The target is a minor capsid protein, or possibly one domain of it. Its binding site combines an exposed strand edge, a largely hydrophobic helical surface bordered by charged residues, and an extended N-terminal tail.

Target sequence: MPIKVNIDLSKAKKNVKKAKEGAQFALINQAAADISLYVPFLEGDLSNQYVIMNDKEIMWTSIYARRLYNGINFNFTLTHHPLAGPKWDQRAKVDKLESWIKVAQKAVEEGL

The starting design was a 92-residue minibinder: DDYVLRFDDPESQLILARIVFLVLLRVEKKKVAKESKVEKLSEEELKELKSKAKEIVLDVFSDSLKKYYSEPSQAKAIEEIREELKKEIKKQ

All structures and binding outcomes here were predicted by computer, not measured.

At the start, the binder's first strand paired with target Ile58 and Trp60, its first helix lay against the target's C-terminal helix, and its second helix followed the target's tail and N-terminal helix. Each step made replacements in the best binder so far, called the baseline.

## Step 1: Ser12 and Ile15

Ser12 to Tyr and Ile15 to Met, both in the first helix, increased predicted affinity. Serine had made no steady contact, whereas tyrosine reached target Lys93 and Trp100. Methionine kept target Ile101 and added Leu27, while binder Leu16 gained packing nearby. Fuller coverage of this hydrophobic surface probably helped, though neither replacement was tested alone. Both entered the baseline.

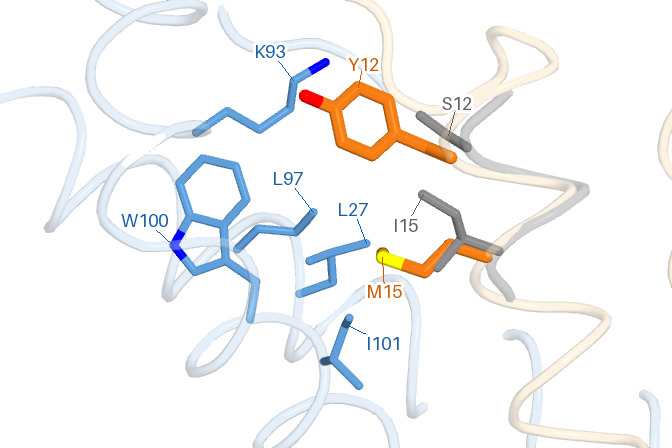
Ser12 to Tyr and Ile15 to Met, with old side chains gray, new ones orange, and target Leu27, Lys93, Trp100 and Ile101 blue. Dashes in these pictures mark polar contacts in a single prediction; the discussion ignores those that don't recur across predictions.

## Step 2: Leu5, Met15 and Leu24

With Leu5 to Ala, Met15 to Ala and Leu24 to Phe, the design ranked better. In the strand, Ala5 kept its backbone hydrogen bond to target Ile58 but shifted its packing from that residue to Trp60. In the first helix, Ala15 gave up target Leu27, while Phe24 added target Ala12 to Val16. Binder Phe7 newly reached target Ile35 and Trp100, perhaps because smaller neighbours let it settle deeper. The contributions cannot be separated, and all three replacements were carried forward.

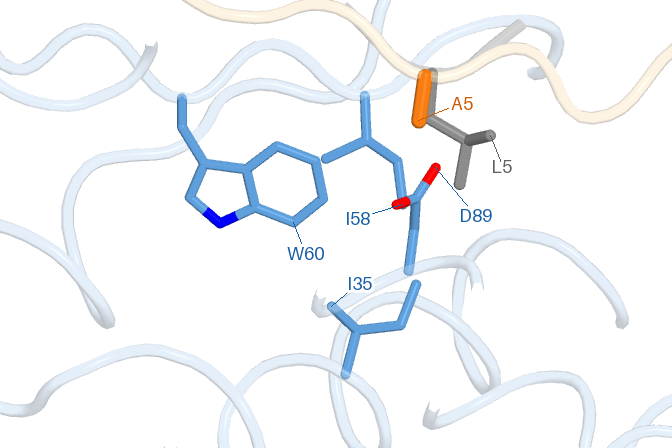
Leu5 to Ala beside target Ile35, Ile58, Trp60 and Asp89.

## Step 3: Val4 and Lys52

Val4 to Ile in the strand and Lys52 to Gln in the second helix left predicted affinity about level. Isoleucine covered the same target residues, Glu57 and Met59. Glutamine, also a hydrogen-bond donor, held the backbone of target Val5 and added Ile7, while binder Asp1 lost its backbone bonds. The baseline stayed.

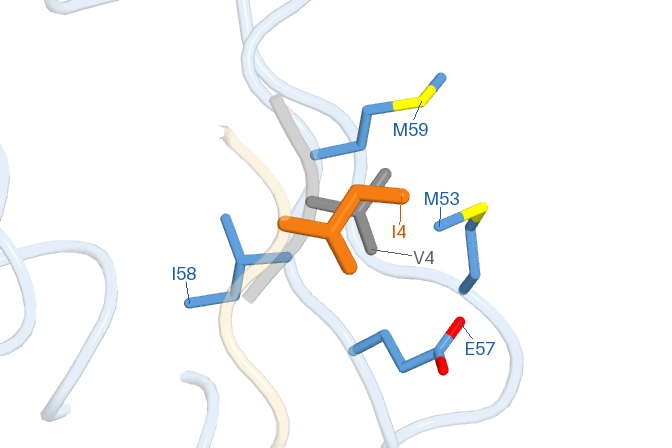
Val4 to Ile near target Glu57 and Met59.

## Step 4: Asp2 and Ile56

Asp2 to Lys and Ile56 to Val ranked about the same and were not kept. In the N-terminal loop, the charge reversal removed a salt bridge and hydrogen bond to target Arg66. In the second helix, the shorter valine lost target Ile7 and Leu9 but retained Ala12, Lys13 and Val16, which apparently sufficed.

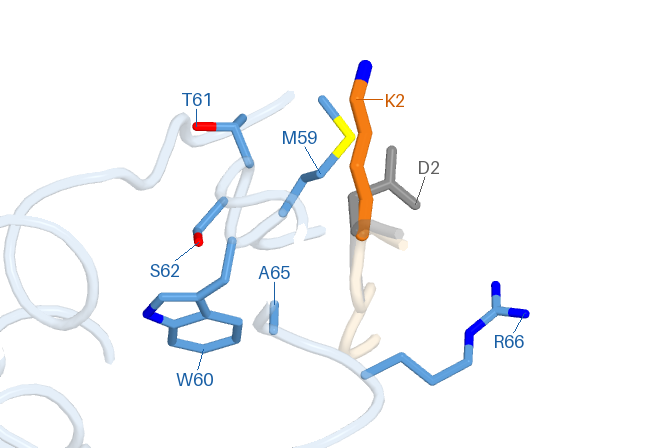
Asp2 to Lys near target Met59, Thr61 and Arg66.

## Step 5: Phe7 and Val38

Predicted binding hardly moved with two loop replacements, Phe7 to Met and Val38 to Arg. Methionine lost target Ala31 and Ile35 but preserved the backbone bonds and the packing against Leu27, Ile28, Ile58 and Trp100, suggesting that this pocket does not require a ring. Either residue at position 38 only grazed target Ile3. Neither replacement was adopted.

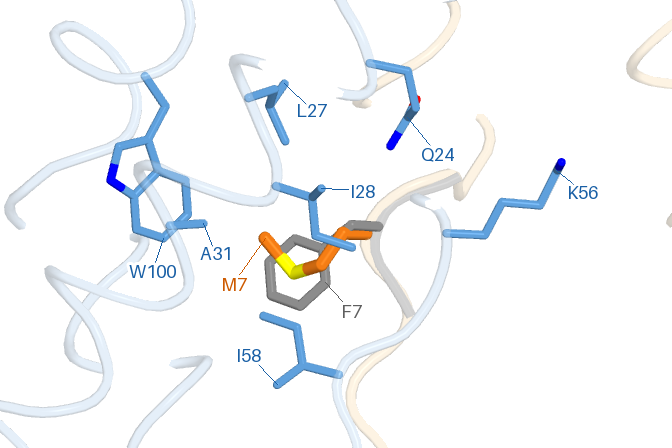
Phe7 to Met among target Leu27, Ile28, Ile58 and Trp100.

## Step 6: Asp1 and Phe7

Asp1 to Ser with Phe7 to Met gave similar predicted affinity, so the baseline stood. At the binder's tip, neutral serine lost the salt bridge to target Arg66 and the backbone bond to Ala65. Methionine behaved as before, and binder Tyr12 picked up target Trp100.

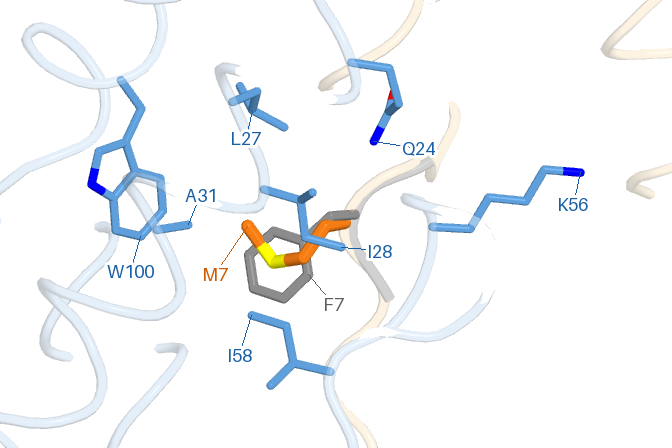
Phe7 to Met with target Leu27, Ala31, Ile58 and Trp100.

## Step 7: Asp2, Val4 and Glu71

Asp2 to Pro, Val4 to Ile and Glu71 to Lys made no clear difference to the ranking and were dropped. Proline still rested on target Met59 but could not form the Arg66 salt bridge. Isoleucine added target Met53, and position 71, in the third helix, had no steady contact with either charge.

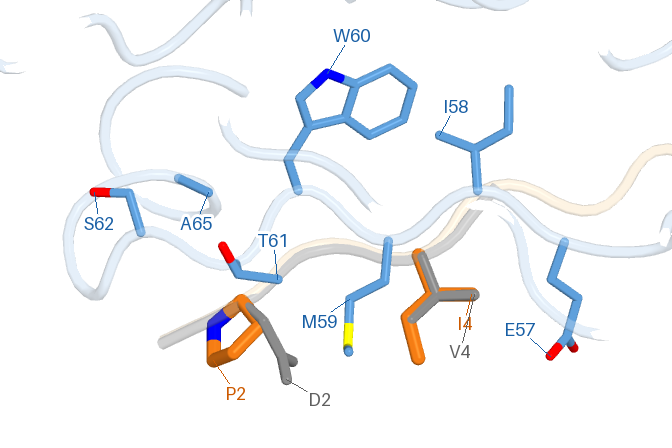
Asp2 to Pro and Val4 to Ile along target Glu57, Met59 and Trp60.

## Step 8: Leu16 and Ser36

After Leu16 to Phe and Ser36 to Pro in the first helix, predicted binding was essentially unchanged. The larger ring extended from target Gln24 to Ala23, Leu27 and Ala104. However, proline let go of target Ile3, and binder Ala15 and Ile19 lost target Ile101. Gains and losses may have cancelled, and the baseline remained.

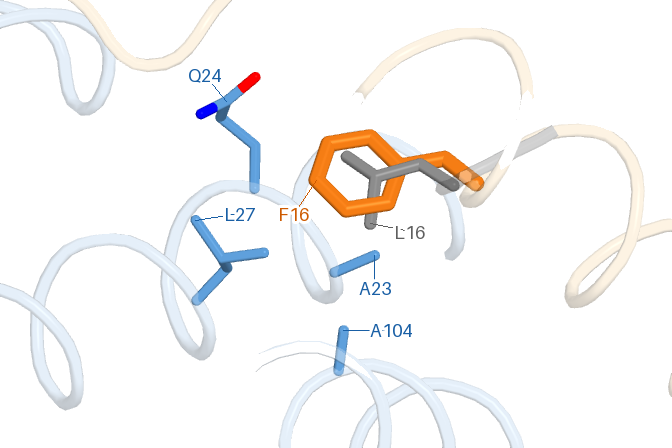
Leu16 to Phe beside target Ala23, Gln24, Leu27 and Ala104.

## Step 9: Ile19 and Phe61

Ile19 to Val and Phe61 to Ala ranked alongside the baseline without displacing it. In the first helix, valine kept target Gln105 but lost Ile101 and Ala104. In the second, alanine no longer reached target Lys20. Binder Gln13 and Val20 contacted that lysine instead, possibly compensating for the smaller side chains.

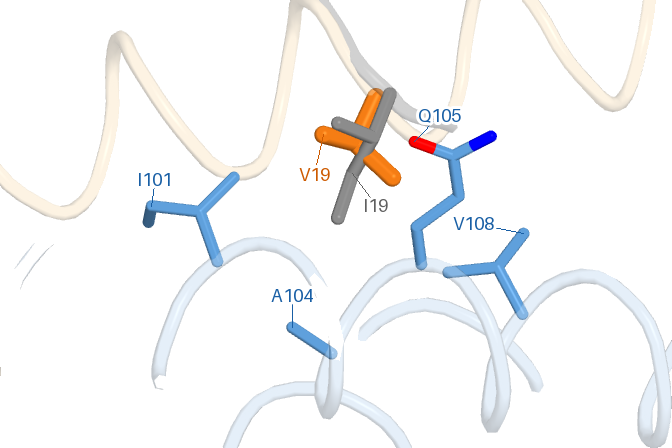
Ile19 to Val facing target Ile101, Ala104 and Gln105.

## Step 10: Asp1, Ala15 and Glu71

Asp1 to Ser, Ala15 to Met and Glu71 to Lys produced no real shift in predicted affinity and were set aside. Serine exchanged all the bonds to target Ile63, Ala65 and Arg66 for contact with Met59, suggesting that they were dispensable. Methionine added target Leu97, while binder Lys71 stayed off the interface.

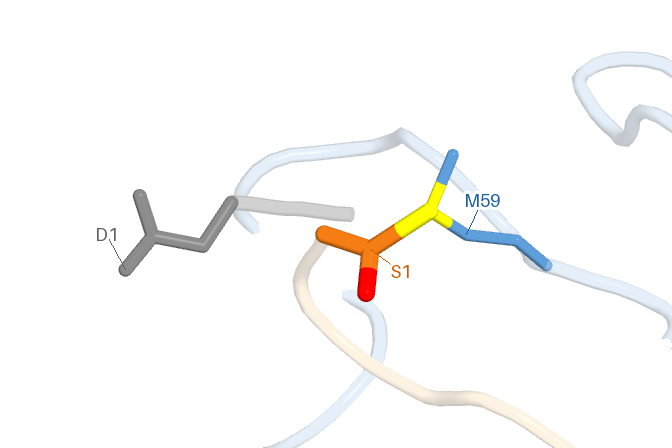
Asp1 to Ser near target Met59, with the old binder laid onto the new pose.

## Step 11: Val20 and Glu48

Val20 to Trp and Glu48 to Phe made predicted binding far weaker, and both were discarded. In the first helix, valine had touched target Val108; tryptophan also met Val16, Ala19, Lys20 and Leu112. Meanwhile, binder Gln13 and Leu16 lost target Gln24, and binder Ile19 lost target Ala104. The bulky ring may have wedged the helices apart despite its extra contacts. Position 48, in the second helix, still touched target Val5, but its share in the decline is unknown.

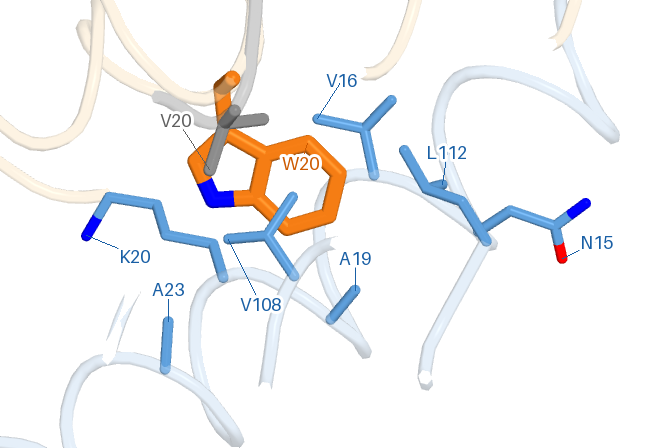
Val20 to Trp among target Val16, Ala19, Lys20, Val108 and Leu112.

## Step 12: Asp1 and Phe61

The design with Asp1 to Ser and Phe61 to Tyr was expected to bind about as well as the baseline, which was retained. Serine kept only a backbone bond to target Arg66. Tyrosine lay against target Lys20 as phenylalanine had, its hydroxyl adding no hydrogen bond to the target.

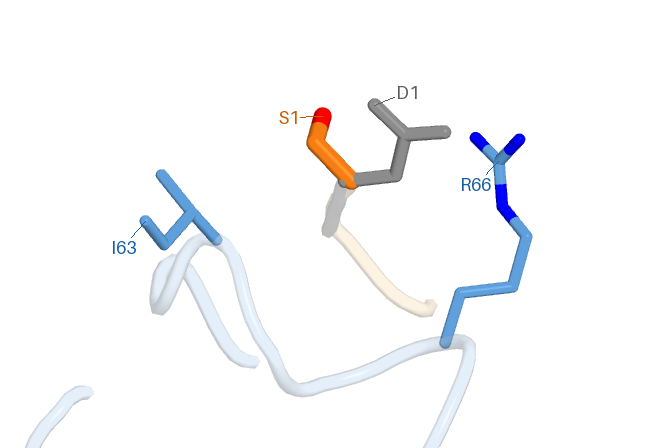
Asp1 to Ser beside target Ile63 and Arg66.

## Step 13: Asp2 and Val60

Predicted affinity held roughly steady with Asp2 to Glu and Val60 to Arg, and neither was kept. Glutamate preserved the charge but lost the salt bridge to target Arg66. In the second helix, arginine retained target Val16 and Lys17 and traded Lys13 for Lys20; its long hydrocarbon stem plausibly stood in for valine.

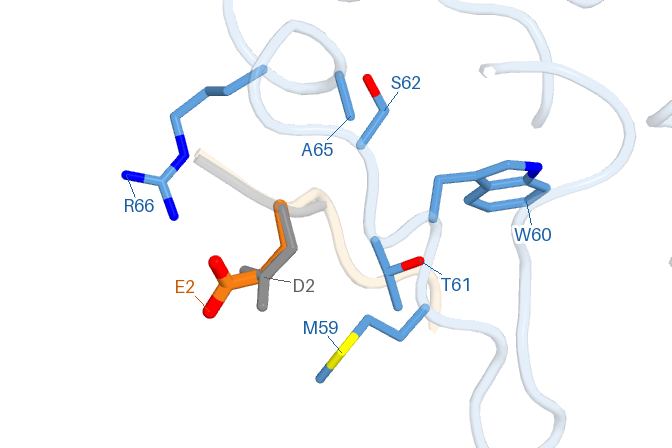
Asp2 to Glu near target Met59 and Arg66.

## Step 14: Phe7 and Gln13

Phe7 to Pro and Gln13 to Asp lowered predicted affinity and were rejected. Proline vacated the hydrophobic pocket and lost the backbone bonds to target Gln24 and Lys56, consistent with its short ring and missing amide hydrogen. In the first helix, Asp13 swapped a hydrogen bond to target Gln24 for a salt bridge to Lys56. The losses at position 7 seem the likelier cause, although that replacement was not isolated.

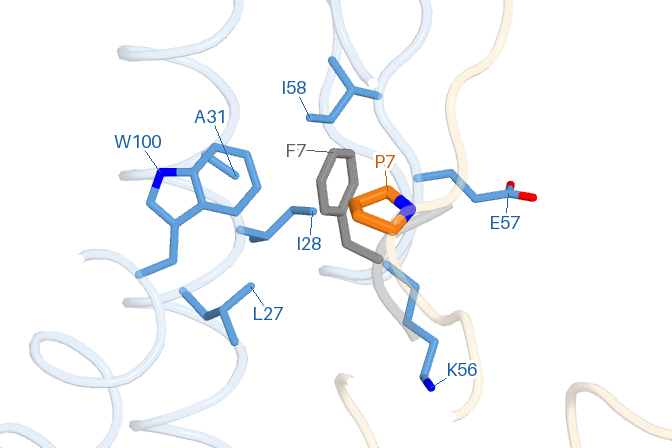
Phe7 to Pro with target Leu27, Ile28, Lys56, Ile58 and Trp100.

## Step 15: Asp2 and Phe7

Asp2 to Pro with Phe7 to Met ranked about even, leaving the baseline in place. Pro2 lost both links to target Arg66. Met7 maintained the backbone bonds and most of the pocket packing, which may explain why it was tolerated.

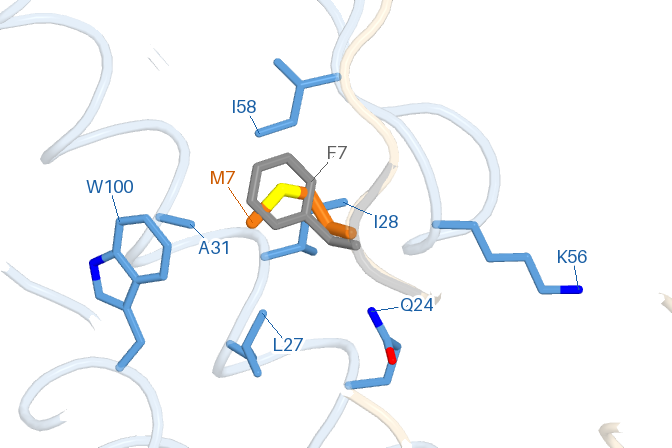
Phe7 to Met near target Gln24, Leu27, Lys56 and Ile58.

## Step 16: Asp2 and Lys52

Asp2 to Gln and Lys52 to Met left predicted binding comparable and were not carried forward. Glutamine lost the salt bridge to target Arg66 but touched Thr61. Methionine replaced a hydrogen bond to the backbone of target Val5 with packing, suggesting that the tail accepts either kind of contact.

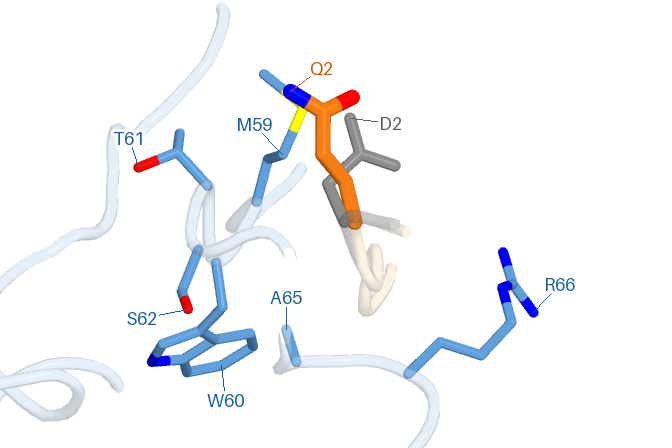
Asp2 to Gln beside target Met59, Thr61 and Arg66.

## What the target wants

The best design came from step 2 and ranked better than the start, with a confidently predicted interface. Its net replacements were Leu5 to Ala, Ser12 to Tyr, Ile15 to Ala and Leu24 to Phe.

Final sequence: DDYVARFDDPEYQLALARIVFLVFLRVEKKKVAKESKVEKLSEEELKELKSKAKEIVLDVFSDSLKKYYSEPSQAKAIEEIREELKKEIKKQ

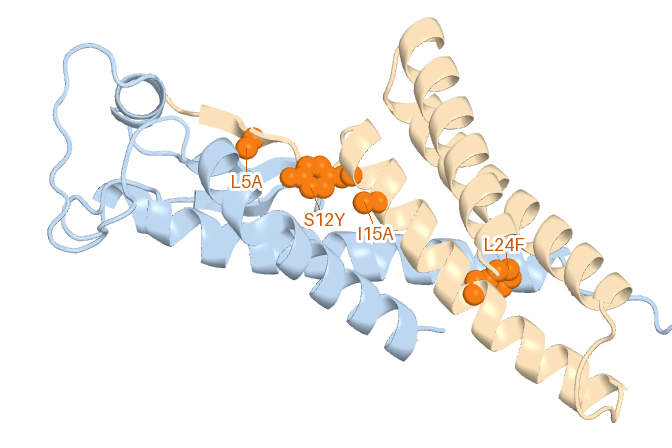
The final complex, with the target pale blue, the binder pale orange and side chains that differ from the start as orange spheres.

The predictions favor a binder that pairs its backbone at positions 3 and 5 with target Trp60 and Ile58, then fills the adjacent pocket with a sizeable hydrophobic residue, Phe or Met, at position 7. The preferred combination had small side chains at 5 and 15, though Met15 was tolerated, with aromatic ones at 12, against target Leu27, Lys93 and Leu97, and at 24, against target Ala12 and Val16. Aliphatic residues at binder positions 19, 20, 23, 49 and 56 covered the target's helices and tail.

Acidic residues at binder positions 1 and 2 appeared optional, and positions 52, 60 and 61 accepted varied chemistry. The likeliest things to avoid, each inferred from a paired replacement, are proline at 7 and a bulky ring at 20; their partners, Asp13 and Phe48, also remain suspect.